Biochemist: The target is the outer membrane protein beta-barrel domain-containing protein from Burkholderiaceae.
Target sequence: MRVRLLTVAIWLASNCVYAQEIATTPERTTADAPPPAWSFLATGFWNMPRQEGSYGSGIFAADHGQLHLEARVNYEAIHAQSGFVGWSFSGGETFQYKVTPIVGFVAGSAHGPIAGMEASLAVGKFDYYIEAEYLPGTGTTTPYTYAWNELAYRPVPWLRFGFVAQRTRIYGGEREFQRGGLLQLTFGKVTGSVYWFNPKSQEQVVIAALTVAF
Starting nanobody, numbered sequentially along the chain: DVQLVESGGGLVQPGGSLRLSCAASGRTSDYYRMGWFRQAPGKEREFVVAISGNGMTEDAVSLEGRFTISRDNAKNTVYLQINSLRPEDTAVYYCASRNSLFDPFWRAPNYYNYWGQGTLVTVSS

Computed backbone of the complex, before any changes:
């Protein structure tokens, strides 16, 4: 069973306002503070492994204060869906960080409880992102561990590029290690992303993604 | 918690200049990115310009470089210099802050965690 974790499309560091019209309403006569905001990210992926057929996957994320929610399709496996809840801890000044432990459940072609952590660190124009996850096996699902890493440079707000690496260890089975480049461009509330794993090899995977923030 | 206090608004003539100030207080990590938005009567709030603690900036292309942001980290204050003022620049100007570097959505108001009360800029015609 293949498990794909599409963590780059999950921009968990944002505190987007779901009720933007509420938070941005110009009713100065009330002088009330804006209500707490929800933020949402919706990401679609087109996965193009060289040795297999292409497929789509998606992730929807929501944040409210420290609360983090995710829903995923075709992420842990093709024809699987999952849901997660997490709690975000952030801080720092010169070294900004955000750490979000998550727990959830996968259903469909893979099933079972899953736990993980998503963490970011930023210093100047550089950032590092890691997601680590563990799915213990149940019935027809083999247990595995997963890690996704990004090391990136953001010279201007709309451009981010760098290195990506992922590693999957399937207990009692094979290990997969993929590394490559990433490129992201943002215009307004939309980010386009490309990941190019293992370029020019039989294990090459190209992932194109589109993220919408709201 | 962070508080943002705008000042410097007022009535100005077309072609004039104005400098707005936004003083931040509270936890420094809650105003790592600071920006300016404006809202004209009957219109949606729109992005003007923003600056991060590391000096990175982004501005609205439609403003043709007439709006310049600067930051004084010793005073925890950002300034908006508005040059060549036009009647369509009449709006309430809001200071806002973002407590994170982990997103590229500098232009979207829903990506800012804290907001000031606003200061009115009126450009007479």
């Amino acid at each position: 069973m293949r498990v794909r974790l599409l963590t780059v499309a999950i921009w968990l560091a944002s505190n987007c306002v779901y009720a933007q019209e509420i938070a941005t309403t110009p009713e100065r006569t009330t002088a009330d503070a804006p209500p707490p905001a929800w933020s949402f990210l919706a990401t679609g992926f087109w996965n193009m492994p060289r040795q297999e057929g292409s497929y789509g996957s998606g992730i929807f994320a929501a944040d409210h204060g420290q609360l983090h929610l995710e829903a995923r399709v075709n992420y842990e496996a093709i024809h699987a869906q999952s849901g997660f809840v997490g709690w975000s801890f952030s801080g720092g000044e010169t070294f900004q960080y955000k750490v979000t432990p998550i727990v959830g459940f996968v259903a469909g072609s893979a099933h079972g409880p899953i736990a993980g952590m998503e963490a970011s660190l930023a210093v100047g124009k550089f950032d590092y992102y890691i997601e680590a996850e563990y799915l213990p096996g149940t019935g027809t699902t083999t247990p595995y561990t997963y890690a996704w890493n990004e090391l990136a440079y953001r010279p201007v707000p709309w451009l981010r590029f760098g290195f990506v690496a992922q590693r999957t260890r399937i207990y009692g089975g094979e290990r997969e290690f993929q590394r490559g480049g990433l490129l992201q461009l943002t215009f307004g509330k939309v980010t386009g992303s490309v990941y190019w794993f293992n370029p020019k090899s039989q294990e090459q995977v190209v992932i194109a993604a589109l993220t919408v923030a709201f | 918690d962070v508080q943002l206090v705008e000042s410097g608004g007022g009535l100005v003539q077309p072609g004039g200049s104005l400098r707005l100030s936004c003083a931040a207080s509270g936890r420094t990590s809650d105003y790592y990115r600071m920006g300016w938005f404006r809202q004209a009567p009957g219109k949606e709030r729109e992005f003007v310009v923003a600056i991060s603690g590391n000096g990175m900036t982004e501005d609205a292309v439609s403003l043709e470089g007439r709006f310049t942001i600067s930051r004084d980290n010793a005073k925890n204050t950002v300034y908006l210099q508005i040059n060549s003022l036009r009647p369509e620049d009449t709006a309430v100007y809001y200071c806002a802050s973002r407590n994170s570097l982990f997103d590229p959505f500098w232009r979207a108001p829903n990506y800012y965690n804290y907001w000031g009360q606003g200061t009115l800029v009126t450009v007479s015609s």
A structure prediction model produced both the complexes and the binding outcomes discussed here; none of them was measured. The first design carries Pro104Asn, in CDR3. How does it compare with the starting nanobody?

Structural biologist: It is expected to be a much weaker binder, so the starting nanobody remains the incumbent. There, Pro104 sits against target Thr186, on a strand. With Asn104 the model cannot place the binder reliably, so there are no new contacts to read. One plausible reason is that a polar amide replaces a compact nonpolar ring.

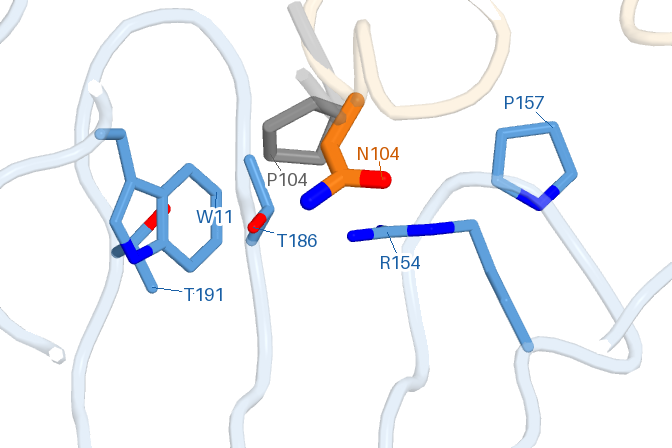
Close-up of Pro104Asn laid onto the earlier design's pose, old side chain gray, new one orange and target residues blue, including Arg154, Pro157 and Thr186. Each close-up shows one of several predicted models, with close polar atoms joined by dashes; the text counts only contacts that most of the models share.

Biochemist: Asp103Ile swaps an acidic side chain for a greasy one, right beside that proline. What happens?

Structural biologist: The change is computed to be strongly unfavorable, and the incumbent stays. Asp103 has no lasting contact with the target, and the Ile103 version has no trustworthy placement. The contacts therefore don't explain the loss.

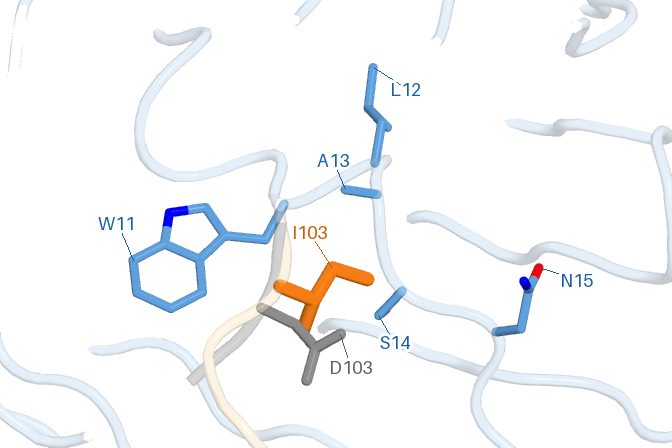
Close-up of Asp103Ile laid onto the earlier design's pose, with target residues Trp11 to Asn15.

Biochemist: Further along CDR3, Tyr111Ile removes an aromatic ring and its hydroxyl but keeps a nonpolar side chain. Does the design gain or lose?

Structural biologist: It loses heavily: a much weaker binder is expected, and Tyr111 is retained. In the incumbent, Tyr111 lies against target Ala213, on a strand. The Ile111 version can't be positioned with confidence. Isoleucine has no polar group, which may matter here, though the prediction doesn't show it directly.

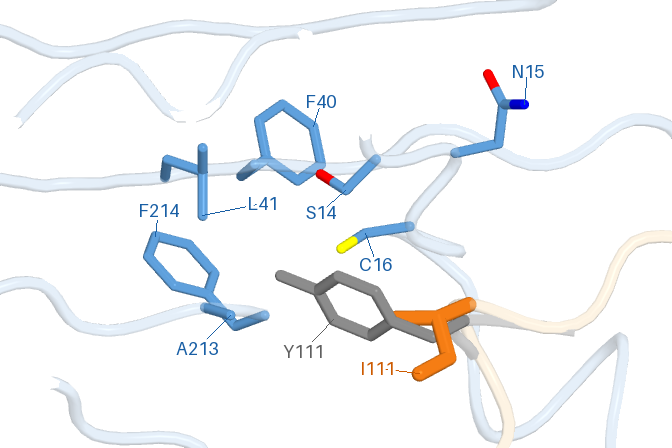
Close-up of Tyr111Ile laid onto the earlier design's pose, with target residues including Phe40, Leu41, Ala213 and Phe214.

Biochemist: What about Phe102Gln, which puts a polar amide in place of an aromatic ring in CDR3?

Structural biologist: This is also computed to be highly unfavorable, so Phe102 stays. The phenylalanine touches six strand residues of the target: Gln96, Tyr97, Lys98, Ser120, Leu121 and Ala122. With Gln102 no dependable pose emerges. Losing a large nonpolar surface from so broad a contact is a likely reason.

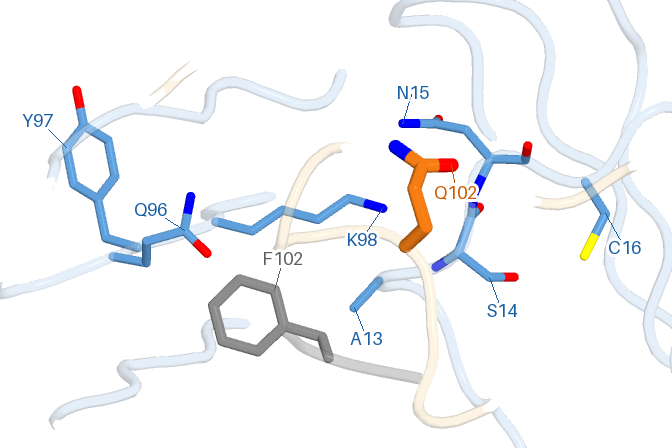
Close-up of Phe102Gln laid onto the earlier design's pose, with target residues including Gln96, Tyr97 and Lys98.

Biochemist: Ser100Gln lengthens a small polar side chain, also in CDR3. How does it fare?

Structural biologist: Much weaker binding is predicted, and the incumbent is unchanged. Ser100 makes no steady contact with the target, and the model has no firm placement for the Gln100 version. Nothing in the contacts accounts for the drop.

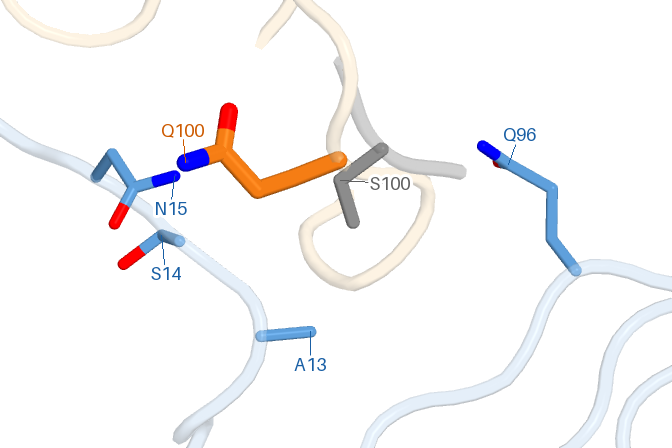
Close-up of Ser100Gln laid onto the earlier design's pose, with target residues Ala13, Ser14, Asn15 and Gln96.

Biochemist: Phe105Tyr adds just one hydroxyl to a CDR3 ring. Is that enough to matter?

Structural biologist: Yes, the design is expected to be a stronger binder, and it becomes the incumbent. Phe105 rests against target Leu41, Thr186, Lys189 and Ala213. Tyr105 keeps all four contacts and adds a hydrogen bond to Thr191, on a strand. That extra polar contact probably helps, although the whole pose also shifts.

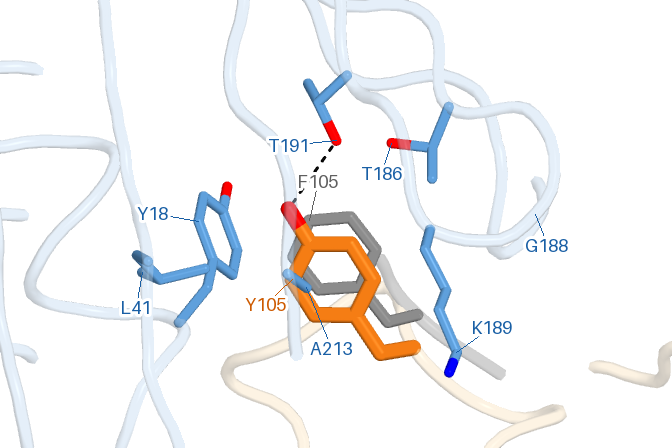
Close-up of Phe105Tyr, with target residues including Leu41, Thr186, Lys189, Thr191 and Ala213.

Biochemist: With Tyr105 in place, Met56Val shortens a nonpolar side chain in CDR2. What does the model say?

Structural biologist: A much weaker binder is expected, so Met56 is kept. The methionine reaches target Arg154, Val156 and Pro157, all in loops. Val56 loses those three and meets only Lys125. The pose moves, and Phe102 gives up its contact with Gln96. Valine is probably too short to cover the same patch.

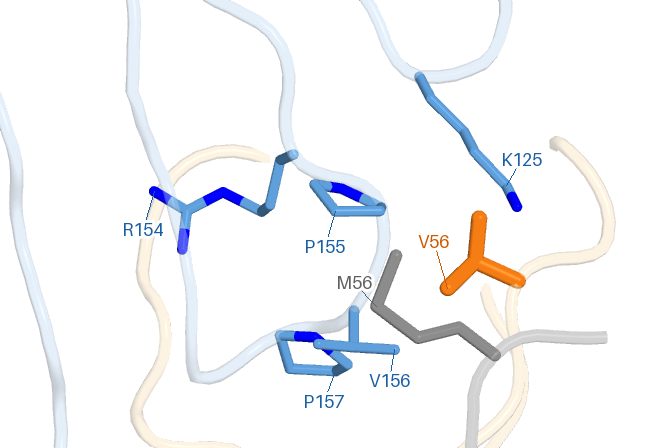
Close-up of Met56Val, with target residues Lys125, Arg154, Pro155, Val156 and Pro157.

Biochemist: Ala108Val, in CDR3, goes the other way and enlarges a small nonpolar side chain. The result?

Structural biologist: It is computed to be favorable, and Val108 joins Tyr105 in the new incumbent. Ala108 has no steady contact in the previous pose, whereas Val108 lies against target Lys189, in a loop. The pose shifts, and Met56 also picks up Lys125. The larger nonpolar surface is a reasonable explanation.

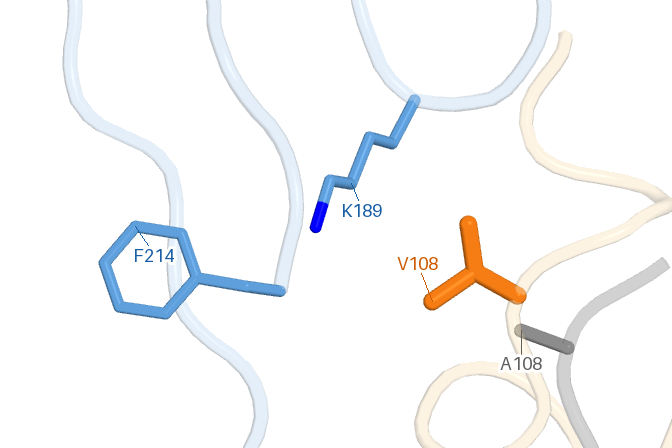
Close-up of Ala108Val, with target residues Lys189 and Phe214.

Biochemist: Next is a pair in CDR3, Tyr111Asn/Tyr114His. Both replace a tyrosine with a smaller polar side chain. Where does it land?

Structural biologist: Roughly level with the incumbent in predicted binding, so neither change is carried forward. Tyr111 touches target Ser39 and Ala213 and hydrogen-bonds to the backbone of Phe40, while Tyr114 only grazes Gln20. Asn111 and His114 hold no steady contact. Phe102 also loses Gln96, Tyr97 and Lys98, and the binder's Arg98 comes near the target's Lys98, a like charge. With so much lost, the contacts don't explain why the prediction holds level.

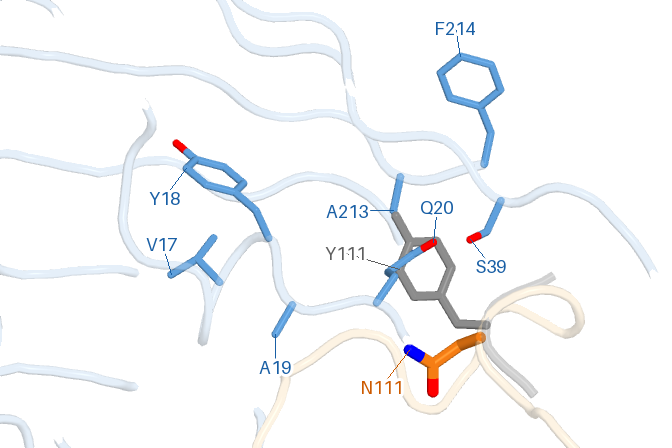
Close-up of Tyr111Asn, with target residues including Tyr18, Ser39, Ala213 and Phe214.

Biochemist: Tyr32His/Asn113Lys combines a smaller aromatic ring in CDR1 with a positive charge in CDR3. Better or worse?

Structural biologist: Worse: a weaker binder is expected, and both changes are dropped. Tyr32 sits on target Gln96, but His32 hardly reaches it. Asn113 rests on Tyr18, while Lys113 makes only marginal contact with Pro36. The lost contact surface fits the result, but the two changes came together, so neither can be singled out.

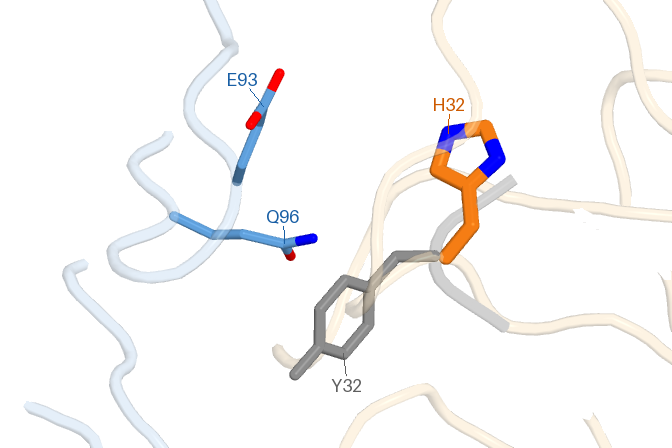
Close-up of Tyr32His, with target residues Glu93 and Gln96.

Biochemist: Gly53Trp/Arg107Gln puts a large aromatic side chain into CDR2 and removes a positive charge from CDR3. What is predicted?

Structural biologist: The pair is computed to be favorable, and both changes enter the incumbent. Gly53 has no steady contact. Trp53 lies against target Glu93, in a loop, and hydrogen-bonds to its backbone. Arg107 only skimmed Gly188, and Gln107 has no lasting contact. Tyr32 gains Gly91, while Arg27 loses a hydrogen bond to the Ser90 backbone and Thr28 loses Glu93. The new tryptophan contacts may explain the gain, but no design tests either change alone.

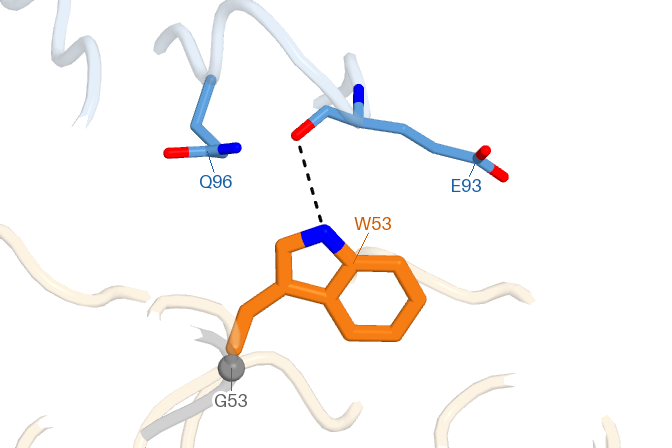
Close-up of Gly53Trp, with target residues Glu93 and Gln96.

Biochemist: Position 100 comes up again with Ser100Asp, this time bringing a negative charge. Does it pay?

Structural biologist: Not noticeably; predicted binding is about the same, and Ser100 stays. The serine only brushes target Lys98, on a strand, whereas Asp100 forms a salt bridge with it. Arg27 also regains its hydrogen bond to the Ser90 backbone. Opposite charges suit each other, yet the contacts don't show why the additions bring no overall gain.

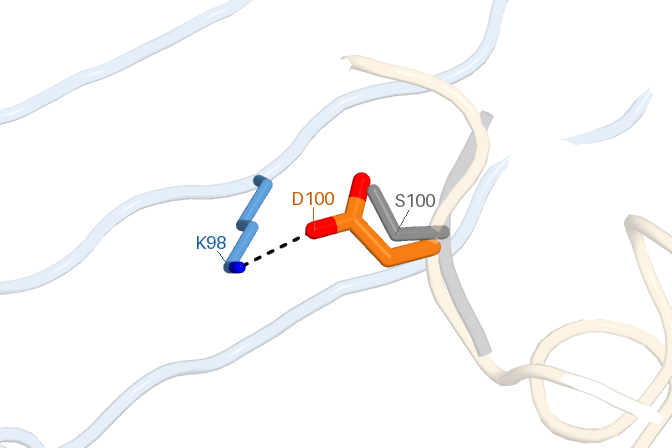
Close-up of Ser100Asp, with target residue Lys98.

Biochemist: Met56Leu/Tyr111Gln revisits two positions, with a branched nonpolar side chain in CDR2 and an amide in CDR3. How does it compare?

Structural biologist: It comes out about even with the incumbent, which is kept. Leu56 holds on to target Lys125, Arg154 and Val156 but loses Pro157. Tyr111 touches Ser39, Leu41, Ala213 and Phe214 and hydrogen-bonds to the Phe40 backbone. Gln111 keeps that bond, adds one to the Phe214 backbone, and retains only Ala213 among the packing contacts. Tyr105 gains packing on Thr191, while Asn110 loses Ala37. Retained nonpolar and polar contacts could explain the near tie.

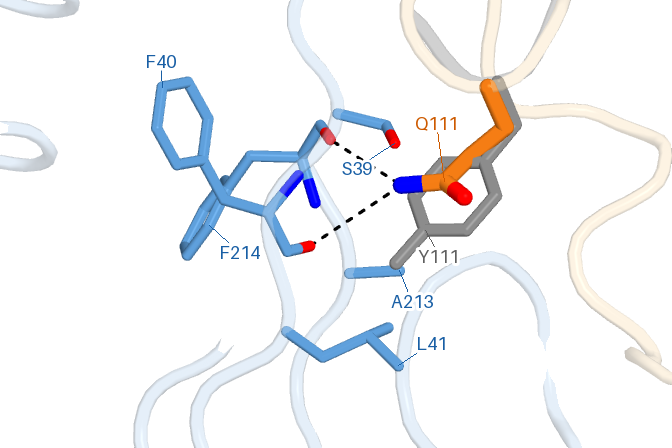
Close-up of Tyr111Gln, with target residues Ser39, Phe40, Leu41, Ala213 and Phe214.

Biochemist: Tyr105Ala cuts the CDR3 tyrosine back to a methyl group. What follows?

Structural biologist: A much weaker binder is expected, so Tyr105 remains. The tyrosine touches target Leu41, Thr186, Lys189 and Ala213 and hydrogen-bonds to Thr191. Ala105 keeps only a faint contact with Ala213. The pose shifts, Thr28 regains Glu93, and Asn110 loses Ala37. Losing both the ring and its hydroxyl is the likely cause.

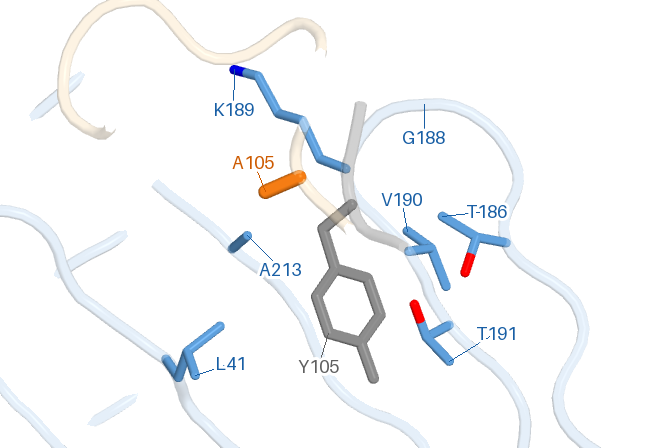
Close-up of Tyr105Ala, with target residues including Leu41, Thr186, Lys189, Thr191 and Ala213.

Biochemist: And Phe102Tyr/Val108Thr, which adds a hydroxyl at each of two CDR3 positions?

Structural biologist: This pair is computed to be strongly unfavorable, and the incumbent stands. Tyr102 gains a hydrogen bond to the target's Gln96 backbone, and its own backbone bonds to Arg154, but it loses Tyr97, Lys98 and Leu121. Val108 touches Lys189 and Phe214; Thr108 only grazes Lys189. Elsewhere, Trp53 loses its hydrogen bond to Glu93 and Tyr32 loses Gly91. Added polarity may suit these nonpolar contacts poorly, but the pair can't be separated.

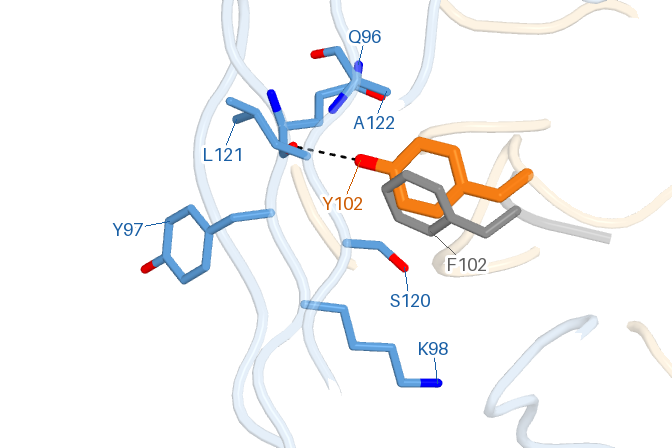
Close-up of Phe102Tyr, with target residues Gln96, Tyr97, Lys98, Ser120, Leu121 and Ala122.

Biochemist: Which design is best overall, then?

Structural biologist: The one carrying Phe105Tyr, Ala108Val and Gly53Trp/Arg107Gln. It is expected to be a much stronger binder than the starting nanobody, and its predicted interface is confident.
Best design: DVQLVESGGGLVQPGGSLRLSCAASGRTSDYYRMGWFRQAPGKEREFVVAISWNGMTEDAVSLEGRFTISRDNAKNTVYLQINSLRPEDTAVYYCASRNSLFDPYWQVPNYYNYWGQGTLVTVSS

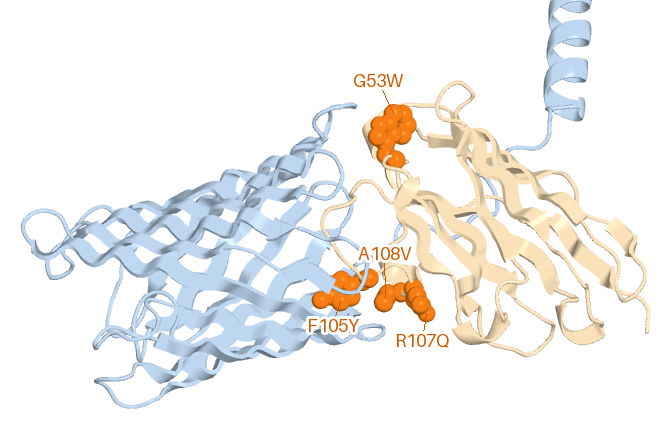
The whole final complex, target pale blue and binder pale orange, with the side chains that differ from the start as orange spheres.

Biochemist: What does this target want from a binder?

Structural biologist: The predictions favor a CDR3 that supplies most of the contact. Position 102 favors phenylalanine against the strand residues from Gln96 to Lys98 and Ser120 to Ala122. Glutamine does badly there, and so does tyrosine, though only in a pair. Position 105 favors tyrosine: phenylalanine is predicted to be weaker, and alanine much weaker. Position 108 favors valine over alanine, while threonine is tested only alongside Tyr102.

At position 104, proline is favored over asparagine. Position 111 seems to accept tyrosine, asparagine or glutamine but not isoleucine, which hints at a polar side chain; the two amides, however, were each tested in a pair and in later incumbents.

In CDR2, position 56 favors a nonpolar side chain long enough to reach Arg154 and Val156. Methionine does this, leucine appears tolerable within its pair, and valine falls short. Tryptophan at 53 looks useful against Glu93, with the credit shared with Arg107Gln. In CDR1, Tyr32 is worth keeping, though the evidence against histidine comes from a pair.

The predictions also advise against Asp103Ile and Ser100Gln, for reasons the contacts don't reveal. A salt bridge to Lys98 from Asp100 is tolerated but brings no clear gain.